# Antibody design review: a polymer-forming cytoskeletal protein

An arginine followed directly by a glutamate marks a loop beside a patch of strands on the target, a polymer-forming cytoskeletal protein from Pseudomonadota. The binder is an antibody Fv. All structures and binding outcomes here come from computation, not measurement.

Target sequence: MSDTPRRRHADRISGSPTFIGDGTTLNGNLDCQGDLVVGGKVVGDCSVCGVVTLSEGGRWEGKLEANNAILAGEVEGTVLIREKLEIRKTARIKGTVQARVIAVAEGAVIDGEMAVTSGAPVVEYQEKRRS

Starting design: VH: EVKLHQSGAELVNPGASVKISCKAPGYIFKNLTIEWVKQRPGHGLEWIGEINAGNGKTNYNEKFKDKATFTADTSSNTAYMQLSSLTSDDSAVYYCAKFPLDYWGQGTTVTVSS VL: DIELTQSPSSMYASLGERVTITCKASQDIKKVLNWFQQKPGKSPKTLIYHAKKLMDGVPSRFSGSGSGQDYSLIISSLEFEDMGIYYCLQGLKFPYTFGGGTKLELK

A model of the two together, with the target as the first chain:
Amino acid sequence: MSDTPRRRHADRISGSPTFIGDGTTLNGNLDCQGDLVVGGKVVGDCSVCGVVTLSEGGRWEGKLEANNAILAGEVEGTVLIREKLEIRKTARIKGTVQARVIAVAEGAVIDGEMAVTSGAPVVEYQEKRRS
Amino acid sequence: EVKLHQSGAELVNPGASVKISCKAPGYIFKNLTIEWVKQRPGHGLEWIGEINAGNGKTNYNEKFKDKATFTADTSSNTAYMQLSSLTSDDSAVYYCAKFPLDYWGQGTTVTVSS
Amino acid sequence: DIELTQSPSSMYASLGERVTITCKASQDIKKVLNWFQQKPGKSPKTLIYHAKKLMDGVPSRFSGSGSGQDYSLIISSLEFEDMGIYYCLQGLKFPYTFGGGTKLELK
């Protein structure tokens, strides 16, 4: 991954996600090689190598493609996850959701299709208190 | 308008191996899963399998498990499919496509001489 | 393996005609179905994913419908460039599988 690592610089940068903070609206397409955390609003399409986290209060309108995702905010559109998708209790999703494995917390609202491409049923669970 | 680009046609002897490449200029390669598909006249289309370029994970159609091997080289942003122990049944056009099979390469014709 | 049965295997249609091609799955595929077109000597071109979502640049005369096991591709008013072979594909469960194709010819 790193081409020319410097000890101090690499320590600060390594493992840092891309943040789109609360109060930010991005209109456009995103391609992100690392992890992405969205607390604001994205209107557009995204392709991500790592984990996408849509925080409570975050909003996504469009197509979201990633290897893994954790959704706690609002989505309107298409969610295409190649591996694992976790839908937290605060999530509100309107549209189509596809992943190899989908876990849905009690309290989440999904208005649309959920497709589990491993062939297994959707895993439903209850979020722990203080988690 | 970014496209998947495959290596050129191959004429090979029975029993040999061939390696087909698939490049995806204009994509972040590690964000892709590359799908591989075989097409023969009279036999339709068959999914061979896939490789996640980001983590190297593969899924093979059991029918092709002993025939095809996928690799992905992140330094050259290229996915490969190697076909081994070629027979006349392996003569086909082979496609790469990106997940979820929304964009396709131009195809690579493999001809196994008799 | 999930089998996809396309109907018809071939058909003739006139310009301006409404064309319907069907794809029946052996089990519920939860709308994880693509439609693509292939012209002679060319690579496939995906028209529709997730049963009804149109790819960018695909004319609006194309539409998809269905759920569960039963899906349709509809061309509302056939044009000359629509000739070719149409395939469905399920992407729900490995191995991904294709329909046998529907050859659409001008009459």
């Amino acid at each position: 991954m790193s081409d020319t690592p410097r000890r101090r610089h690499a320590d600060r940068i390594s493992g840092s996600p891309t943040f789109i903070g609360d109060g930010t609206t991005l209109n456009g397409n995103l391609d992100c090689q690392g992890d992405l955390v969205v607390g604001g609003k994205v209107v557009g399409d995204c392709s991500v190598c790592g984990v996408v986290t849509l925080s409570e209060g975050g909003r996504w309108e469009g197509k979201l493609e990633a290897n893994n995702a954790i959704l706690a905010g609002e989505v309107e559109g298409t969610v295409l996850i190649r591996e694992k998708l976790e839908i937290r209790k605060t999530a509100r999703i309107k549209g189509t959701v596809q992943a190899r494995v989908i876990a849905v917390a009690e309290g989440a609202v999904i208005d649309g299709e959920m497709a589990v491409t491993s062939g297994a049923p959707v895993v439903e669970y209850q979020e722990k208190r203080r988690s | 308008e970014v496209k998947l680009h495959q290596s050129g046609a191959e004429l090979v002897n029975p029993g040999a191996s061939v390696k087909i490449s698939c490049k995806a200029p204009g994509y972040i390669f590690k964000n892709l899963t590359i799908e591989w598909v075989k097409q023969r006249p009279g036999h339709g289309l068959e999914w061979i399998g896939e490789i996640n370029a980001g983590n190297g994970k593969t899924n093979y159609n059991e029918k092709f498990k002993d025939k095809a091997t996928f690799t992905a080289d992140t330094s050259s942003n290229t996915a490969y499919m190697q076909l081994s122990s070629l027979t006349s049944d392996d003569s086909a056009v082979y496609y790469c496509a990106k997940f979820p099979l929304d964009y396709w390469g131009q195809g690579t014709t493999v001809t196994v001489s008799s | 393996d999930i089998e996809l049965t396309q109907s018809p295997s071939s058909m003739y249609a006139s310009l301006g005609e409404r064309v319907t091609i069907t794809c029946k799955a052996s089990q519920d595929i939860k709308k994880v179905l693509n439609w693509f077109q292939q012209k002679p000597g060319k690579s496939p071109k995906t028209l529709i994913y997730h049963a009804k979502k149109l790819m960018d640049g695909v004319p609006s005369r194309f539409s998809g419908s269905g759920s569960g096991q039963d899906y349709s591709l509809i061309i509302s008013s056939l044009e000359f460039e629509d000739m070719g072979i149409y395939y469905c594909l399920q992407g729900l469960k490995f191995p991904y599988t294709f329909g046998g194709g529907t050859k659409l010819e001008l009459k």

Numbering runs sequentially along each chain, with no antibody scheme. Binder residues are labelled heavy-chain or light-chain; all others are the target's. Each round is made from, and compared with, the working design, the best so far.

Round 1. Heavy-chain I28L/F99R comes with light-chain Y49G/G91N. Heavy-chain Ile28 rests on Asp31 and Gln33, and heavy-chain Phe99 on Arg82; the light-chain residues graze Lys63, Gln98 and Thr117. The predicted verdict is a much worse binder, with no reliable pose. An arginine facing Arg82 may be repelled, though no change is tested separately.

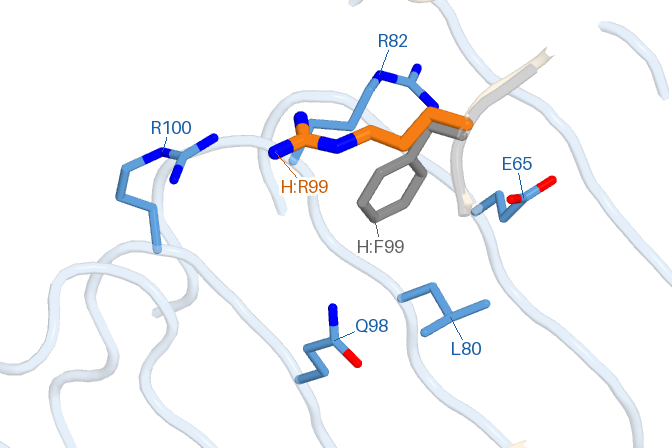
Heavy-chain F99R is overlaid on the earlier pose near Leu80 and Arg82, with the old side chain gray, the new orange and target residues blue. The close-ups each come from a single predicted structure, whose polar contacts are dashed; some don't hold up in repeat predictions, and the text doesn't count them.

Round 2. Light-chain H50Y replaces a CDR-L2 histidine that lies against Leu80 and Thr96 and hydrogen-bonds to Gln98. Should it be adopted, the target is expected to be held far more weakly. No dependable pose emerges. Tyrosine's longer ring may crowd these strands and misplace the hydrogen bond.

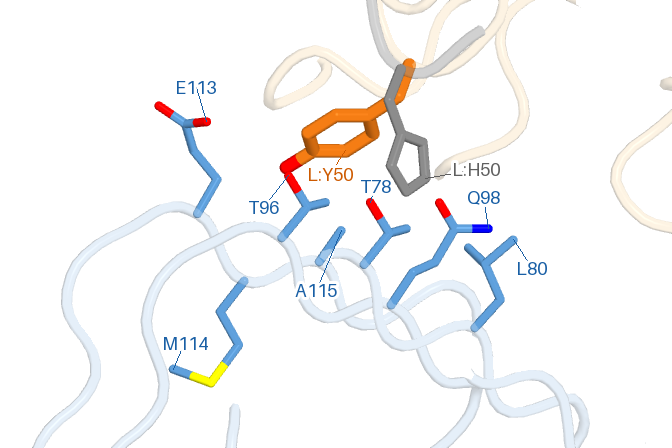
Light-chain H50Y is shown with Leu80, Thr96 and Gln98.

Round 3. Light-chain L92E puts an acid in place of a CDR-L3 leucine resting on Ala115. The variant shows greatly improved predicted binding and becomes the working design. The glutamate only brushes Ala115, Val116 and Thr117. Heavy-chain Thr33 now reaches Arg82 and heavy-chain Phe99 reaches Ile81 and Gln98, while heavy-chain Asn31 and Asn52 lose hydrogen bonds. The binder may settle differently, but the glutamate's own contacts do not explain the gain.

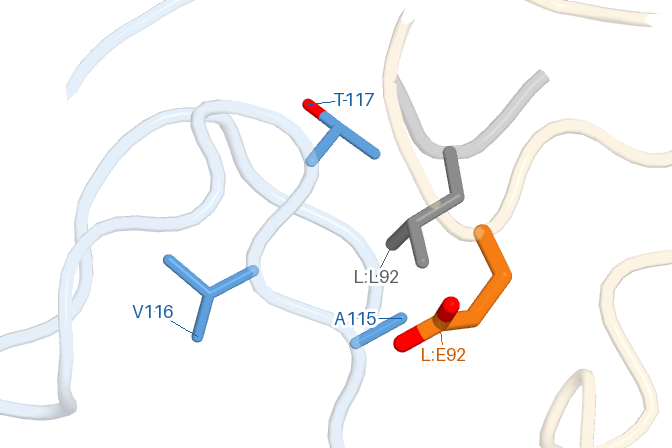
Light-chain L92E is shown with Ala115, Val116 and Thr117.

Round 4. Heavy-chain T33I joins light-chain K53R/G91S. The threonine leans on Arg82, the lysine skims Thr78, and the glycine's backbone hydrogen-bonds to Gln98. Basically, the set pushes predicted binding sharply downward. The isoleucine still meets Arg82 and the new arginine bonds to Thr96, but the Gln98 backbone bond disappears and heavy-chain Phe99 leaves Leu80 and Ile81. Those losses may outweigh the new bond.

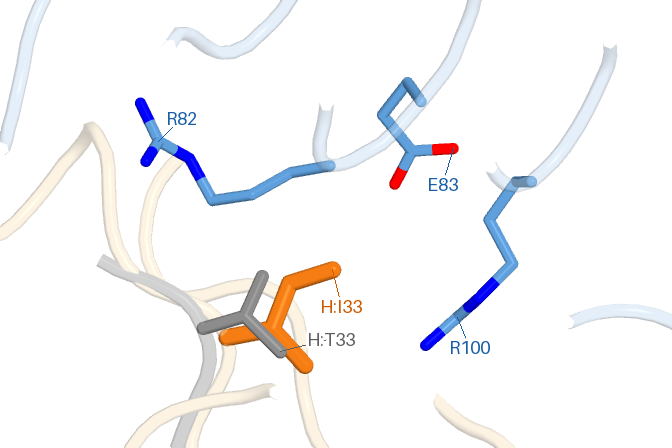
Heavy-chain T33I is shown with Arg82, Glu83 and Arg100.

Round 5. Heavy-chain E50G/K57T is paired with light-chain V32L/Y96V. The heavy-chain residues form salt bridges with Arg100 and Glu83 respectively; light-chain Val32 touches Gln98, and light-chain Tyr96 hydrogen-bonds to Arg100. This is probably a far worse binder by prediction, and its placement is uncertain. Stripping charged partners from these loops is a plausible cause.

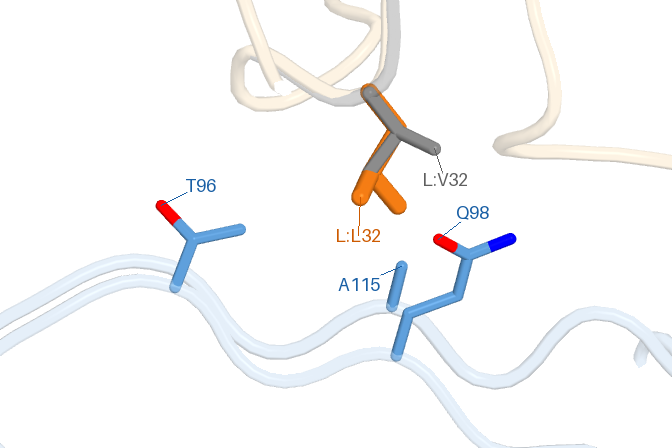
Light-chain V32L is overlaid on the earlier pose beside Thr96, Gln98 and Ala115.

Round 6. Heavy-chain L32E accompanies light-chain G91T/E92I/F94W. The leucine contacts Val48, the glycine bonds to Gln98, and the glutamate skims Ala115 to Thr117. Light-chain Phe94 lies on Arg100, Thr117 and Ser118, pairing backbones with Thr117. With these changes, the modelled hold is much weaker, and no trustworthy pose results. Charge against Val48 or extra bulk in CDR-L3 could be responsible.

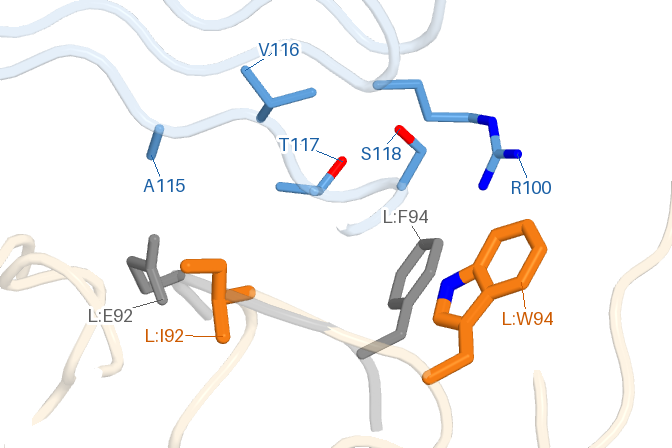
Light-chain E92I/F94W is shown with Arg100, Ala115, Thr117 and Ser118.

Round 7. Light-chain K53R is tried alone, replacing the lysine that skims Thr78. The variant shows essentially unchanged predicted binding and is not kept. Arginine hydrogen-bonds to Thr78 and the Gly77 backbone; light-chain Tyr96 gains Thr117 while light-chain Tyr49 loses Leu80. The new bonds may do little more than replace bonds to water.

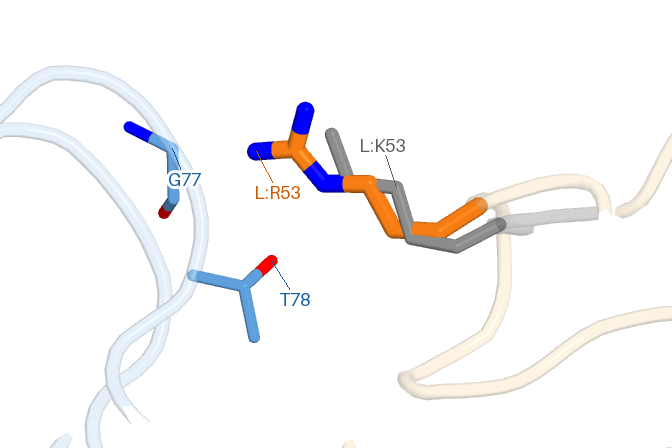
Light-chain K53R is shown with Gly77 and Thr78.

Round 8. Heavy-chain G26P/I28T/T33I comes with light-chain G91S. Heavy-chain Gly26 has no lasting contact, heavy-chain Ile28 covers Cys32, Gln33 and Val48, heavy-chain Thr33 meets Arg82, and light-chain Gly91 bonds to Gln98. Together they push predicted binding upward, giving a new working design. The new threonine keeps Val48, the isoleucine keeps Arg82, and this time the serine retains the Gln98 backbone bond. Heavy-chain Tyr27 gains a backbone bond to Gln33, and heavy-chain Asp102 a salt bridge to Lys63. The proline makes no steady contact but may stiffen CDR-H1. Two of these changes also appear in round 4, so context evidently matters.

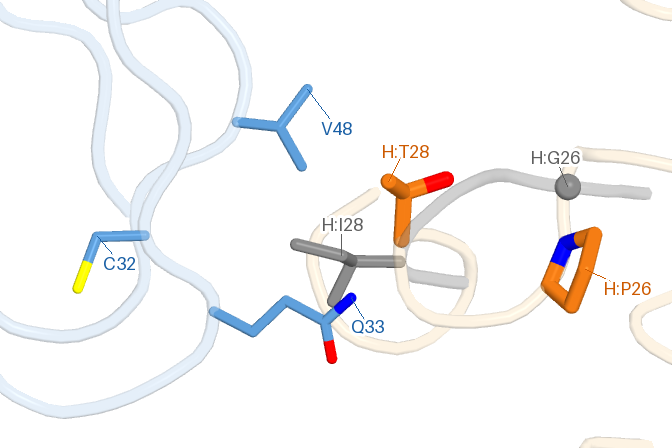
Heavy-chain G26P/I28T is shown with Cys32, Gln33 and Val48.

Round 9. Heavy-chain T28Q joins light-chain Y49H/Y96F. The threonine touches Val48; light-chain Tyr49, in the framework, covers Lys63, Thr78 and Leu80; light-chain Tyr96 bonds to Arg100 and rests on Thr117. The prediction is a better binder, and it becomes the working design. Glutamine keeps Val48 and hydrogen-bonds to Asp31, histidine merely grazes Lys63, and phenylalanine keeps Thr117 without the Arg100 bond. Heavy-chain Asn55 now bonds to Glu83, and light-chain Lys30 and Phe94 to the backbone of Met114 and Thr117 respectively. These polar gains may outweigh the lost contacts, though no single change can be credited.

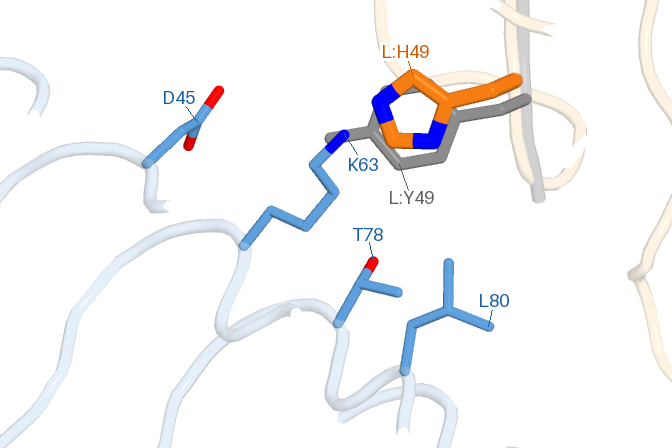
Light-chain Y49H is shown with Lys63, Thr78 and Leu80.

Round 10. Heavy-chain N31Y replaces a CDR-H1 asparagine that hydrogen-bonds to Asn67 and the Gln33 backbone, and through its own backbone to Arg82. Should it be adopted, the predicted grip is far weaker, with no settled pose. A bulky ring probably cannot reproduce the small amide's network.

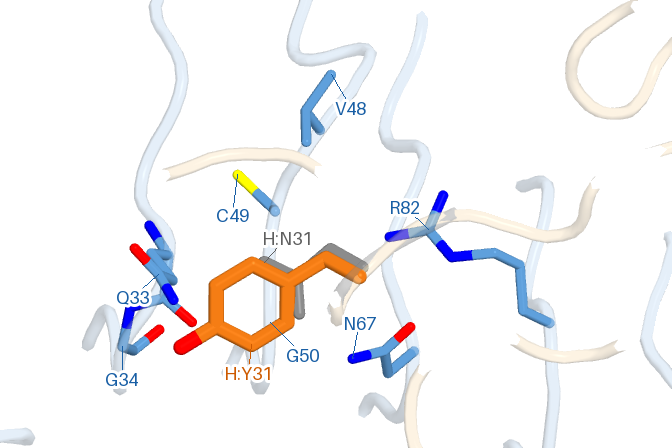
Heavy-chain N31Y is overlaid on the earlier pose among Gln33, Asn67 and Arg82.

Round 11. Heavy-chain N52H alters a CDR-H2 asparagine hydrogen-bonded to Glu83. The variant shows greatly reduced predicted binding and cannot be placed reliably. Histidine can also donate a hydrogen bond, so the amide's size and geometry seem to matter.

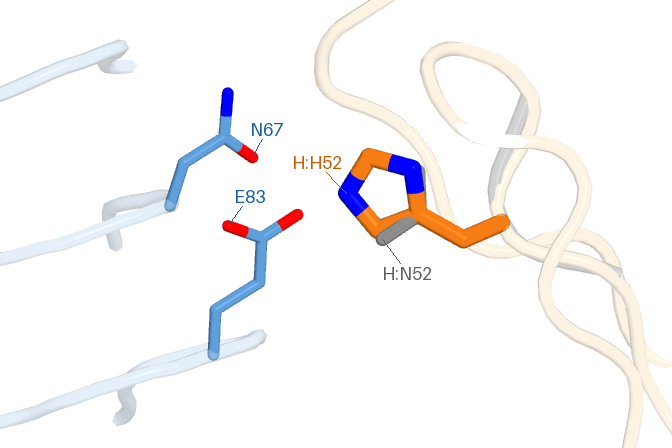
Heavy-chain N52H is overlaid on the earlier pose near Asn67 and Glu83.

Round 12. Heavy-chain N59G accompanies light-chain K31T/E92L. The asparagine grazes Arg100, the lysine lies against Glu113, and the glutamate brushes Gln98 and Ala115 to Thr117. Basically, this drives predicted binding steeply down. Glycine has no steady contact, threonine bonds to Thr96, and leucine returns to Ala115, while the bonds to the Met114 and Thr117 backbone vanish. The result fits round 3's preference for glutamate, though removing a positive charge near Glu113 may contribute.

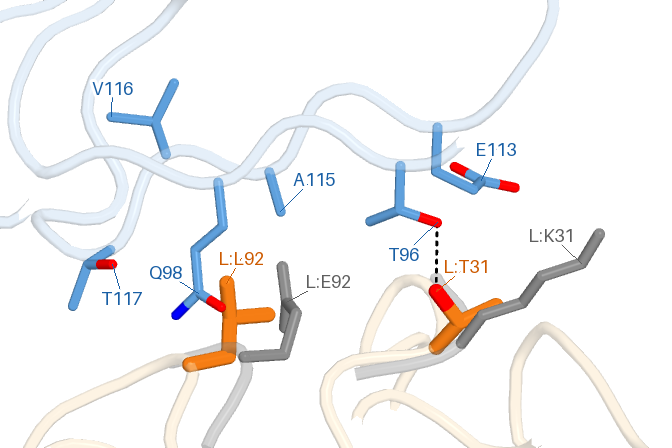
Light-chain K31T/E92L is shown with Thr96, Glu113, Ala115 and Thr117.

Round 13. Heavy-chain N52V/F99L/P100R is combined with light-chain E92D. The asparagine bonds to Glu83, the CDR-H3 phenylalanine and proline both sit on Leu80, and the glutamate skims the Ala115 region. The computed verdict is a much worse binder lacking a credible pose. Valine cannot bond to Glu83, and arginine may disrupt the nonpolar cover over Leu80.

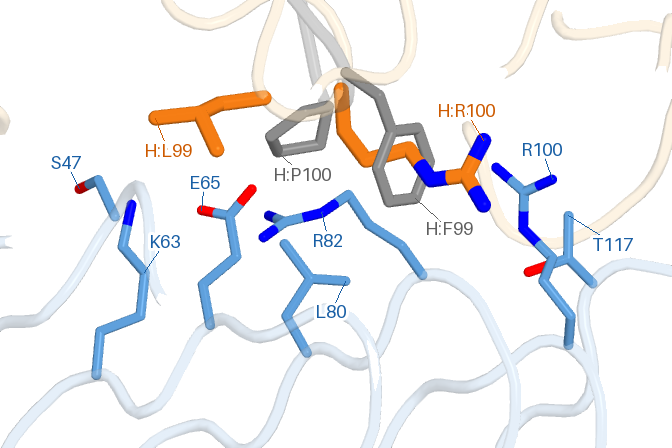
Heavy-chain F99L/P100R is overlaid on the earlier pose near Leu80 and Arg82.

Round 14. Heavy-chain N52G/F99W joins light-chain K31T/H50Y. The old residues engage Glu83, Leu80 and Glu113 in that order, with the histidine on Thr78, Leu80 and Gln98. If these are adopted, the target is expected to be held far more loosely. The pose is again unresolved. H50Y alone scored a similar drop in round 2 and could suffice here.

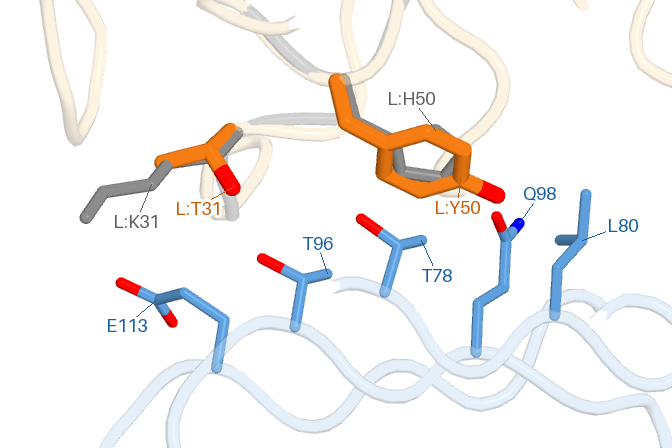
Light-chain K31T/H50Y is overlaid on the earlier pose beside Thr78, Leu80, Gln98 and Glu113.

Round 15. Heavy-chain I33V/N55G/F99W comes with light-chain F96H, replacing residues that contact Arg82, Glu83, Leu80 and Thr117 respectively. The variant shows much reduced predicted binding. Valine keeps Arg82 and tryptophan spans Leu80 and Arg82, but glycine and histidine make no lasting contact. Heavy-chain Glu50 loses its Arg100 salt bridge and heavy-chain Asn31 its Gln33 bond, suggesting a widely loosened interface.

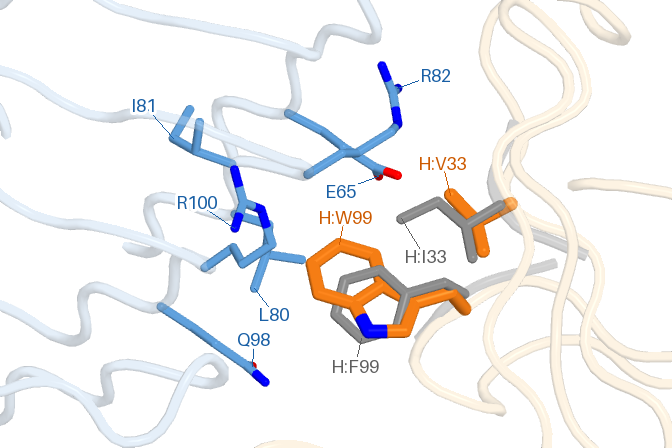
Heavy-chain I33V/F99W is shown with Leu80, Arg82 and Arg100.

The round 9 design is the best overall, with a confidently modelled interface and far better predicted binding than the start. It carries heavy-chain G26P/I28Q/T33I and light-chain Y49H/G91S/L92E/Y96F.

Final design: VH: EVKLHQSGAELVNPGASVKISCKAPPYQFKNLIIEWVKQRPGHGLEWIGEINAGNGKTNYNEKFKDKATFTADTSSNTAYMQLSSLTSDDSAVYYCAKFPLDYWGQGTTVTVSS VL: DIELTQSPSSMYASLGERVTITCKASQDIKKVLNWFQQKPGKSPKTLIHHAKKLMDGVPSRFSGSGSGQDYSLIISSLEFEDMGIYYCLQSEKFPFTFGGGTKLELK

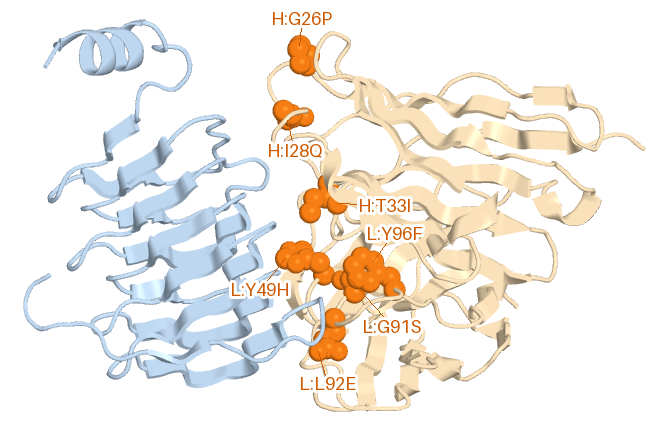
The final complex shows the target in pale blue, the binder in pale orange and side chains differing from the start as orange spheres.

The predictions favor compact polar side chains at the positions most clearly tested: heavy-chain Asn31 among Gln33, Asn67 and Arg82, heavy-chain Asn52 at Glu83, and light-chain His50 at Gln98. They also favor glutamate over leucine at light-chain position 92, despite its slight contact.

Other preferences rest on combined changes or the modelled interface alone. These include nonpolar cover from heavy-chain Phe99 and Pro100 on Leu80, heavy-chain Leu32 on Val48, and light-chain Phe94 and Phe96 on Thr117. Heavy-chain Glu50, Lys98 and Asp102 supply opposite charges to Arg100, Glu65 and Lys63, while light-chain lysines flank Glu113. The predictions argue against larger rings at the compact polar positions and, less firmly, against removing charged partners or disturbing the backbone bonds to Met114 and Thr117.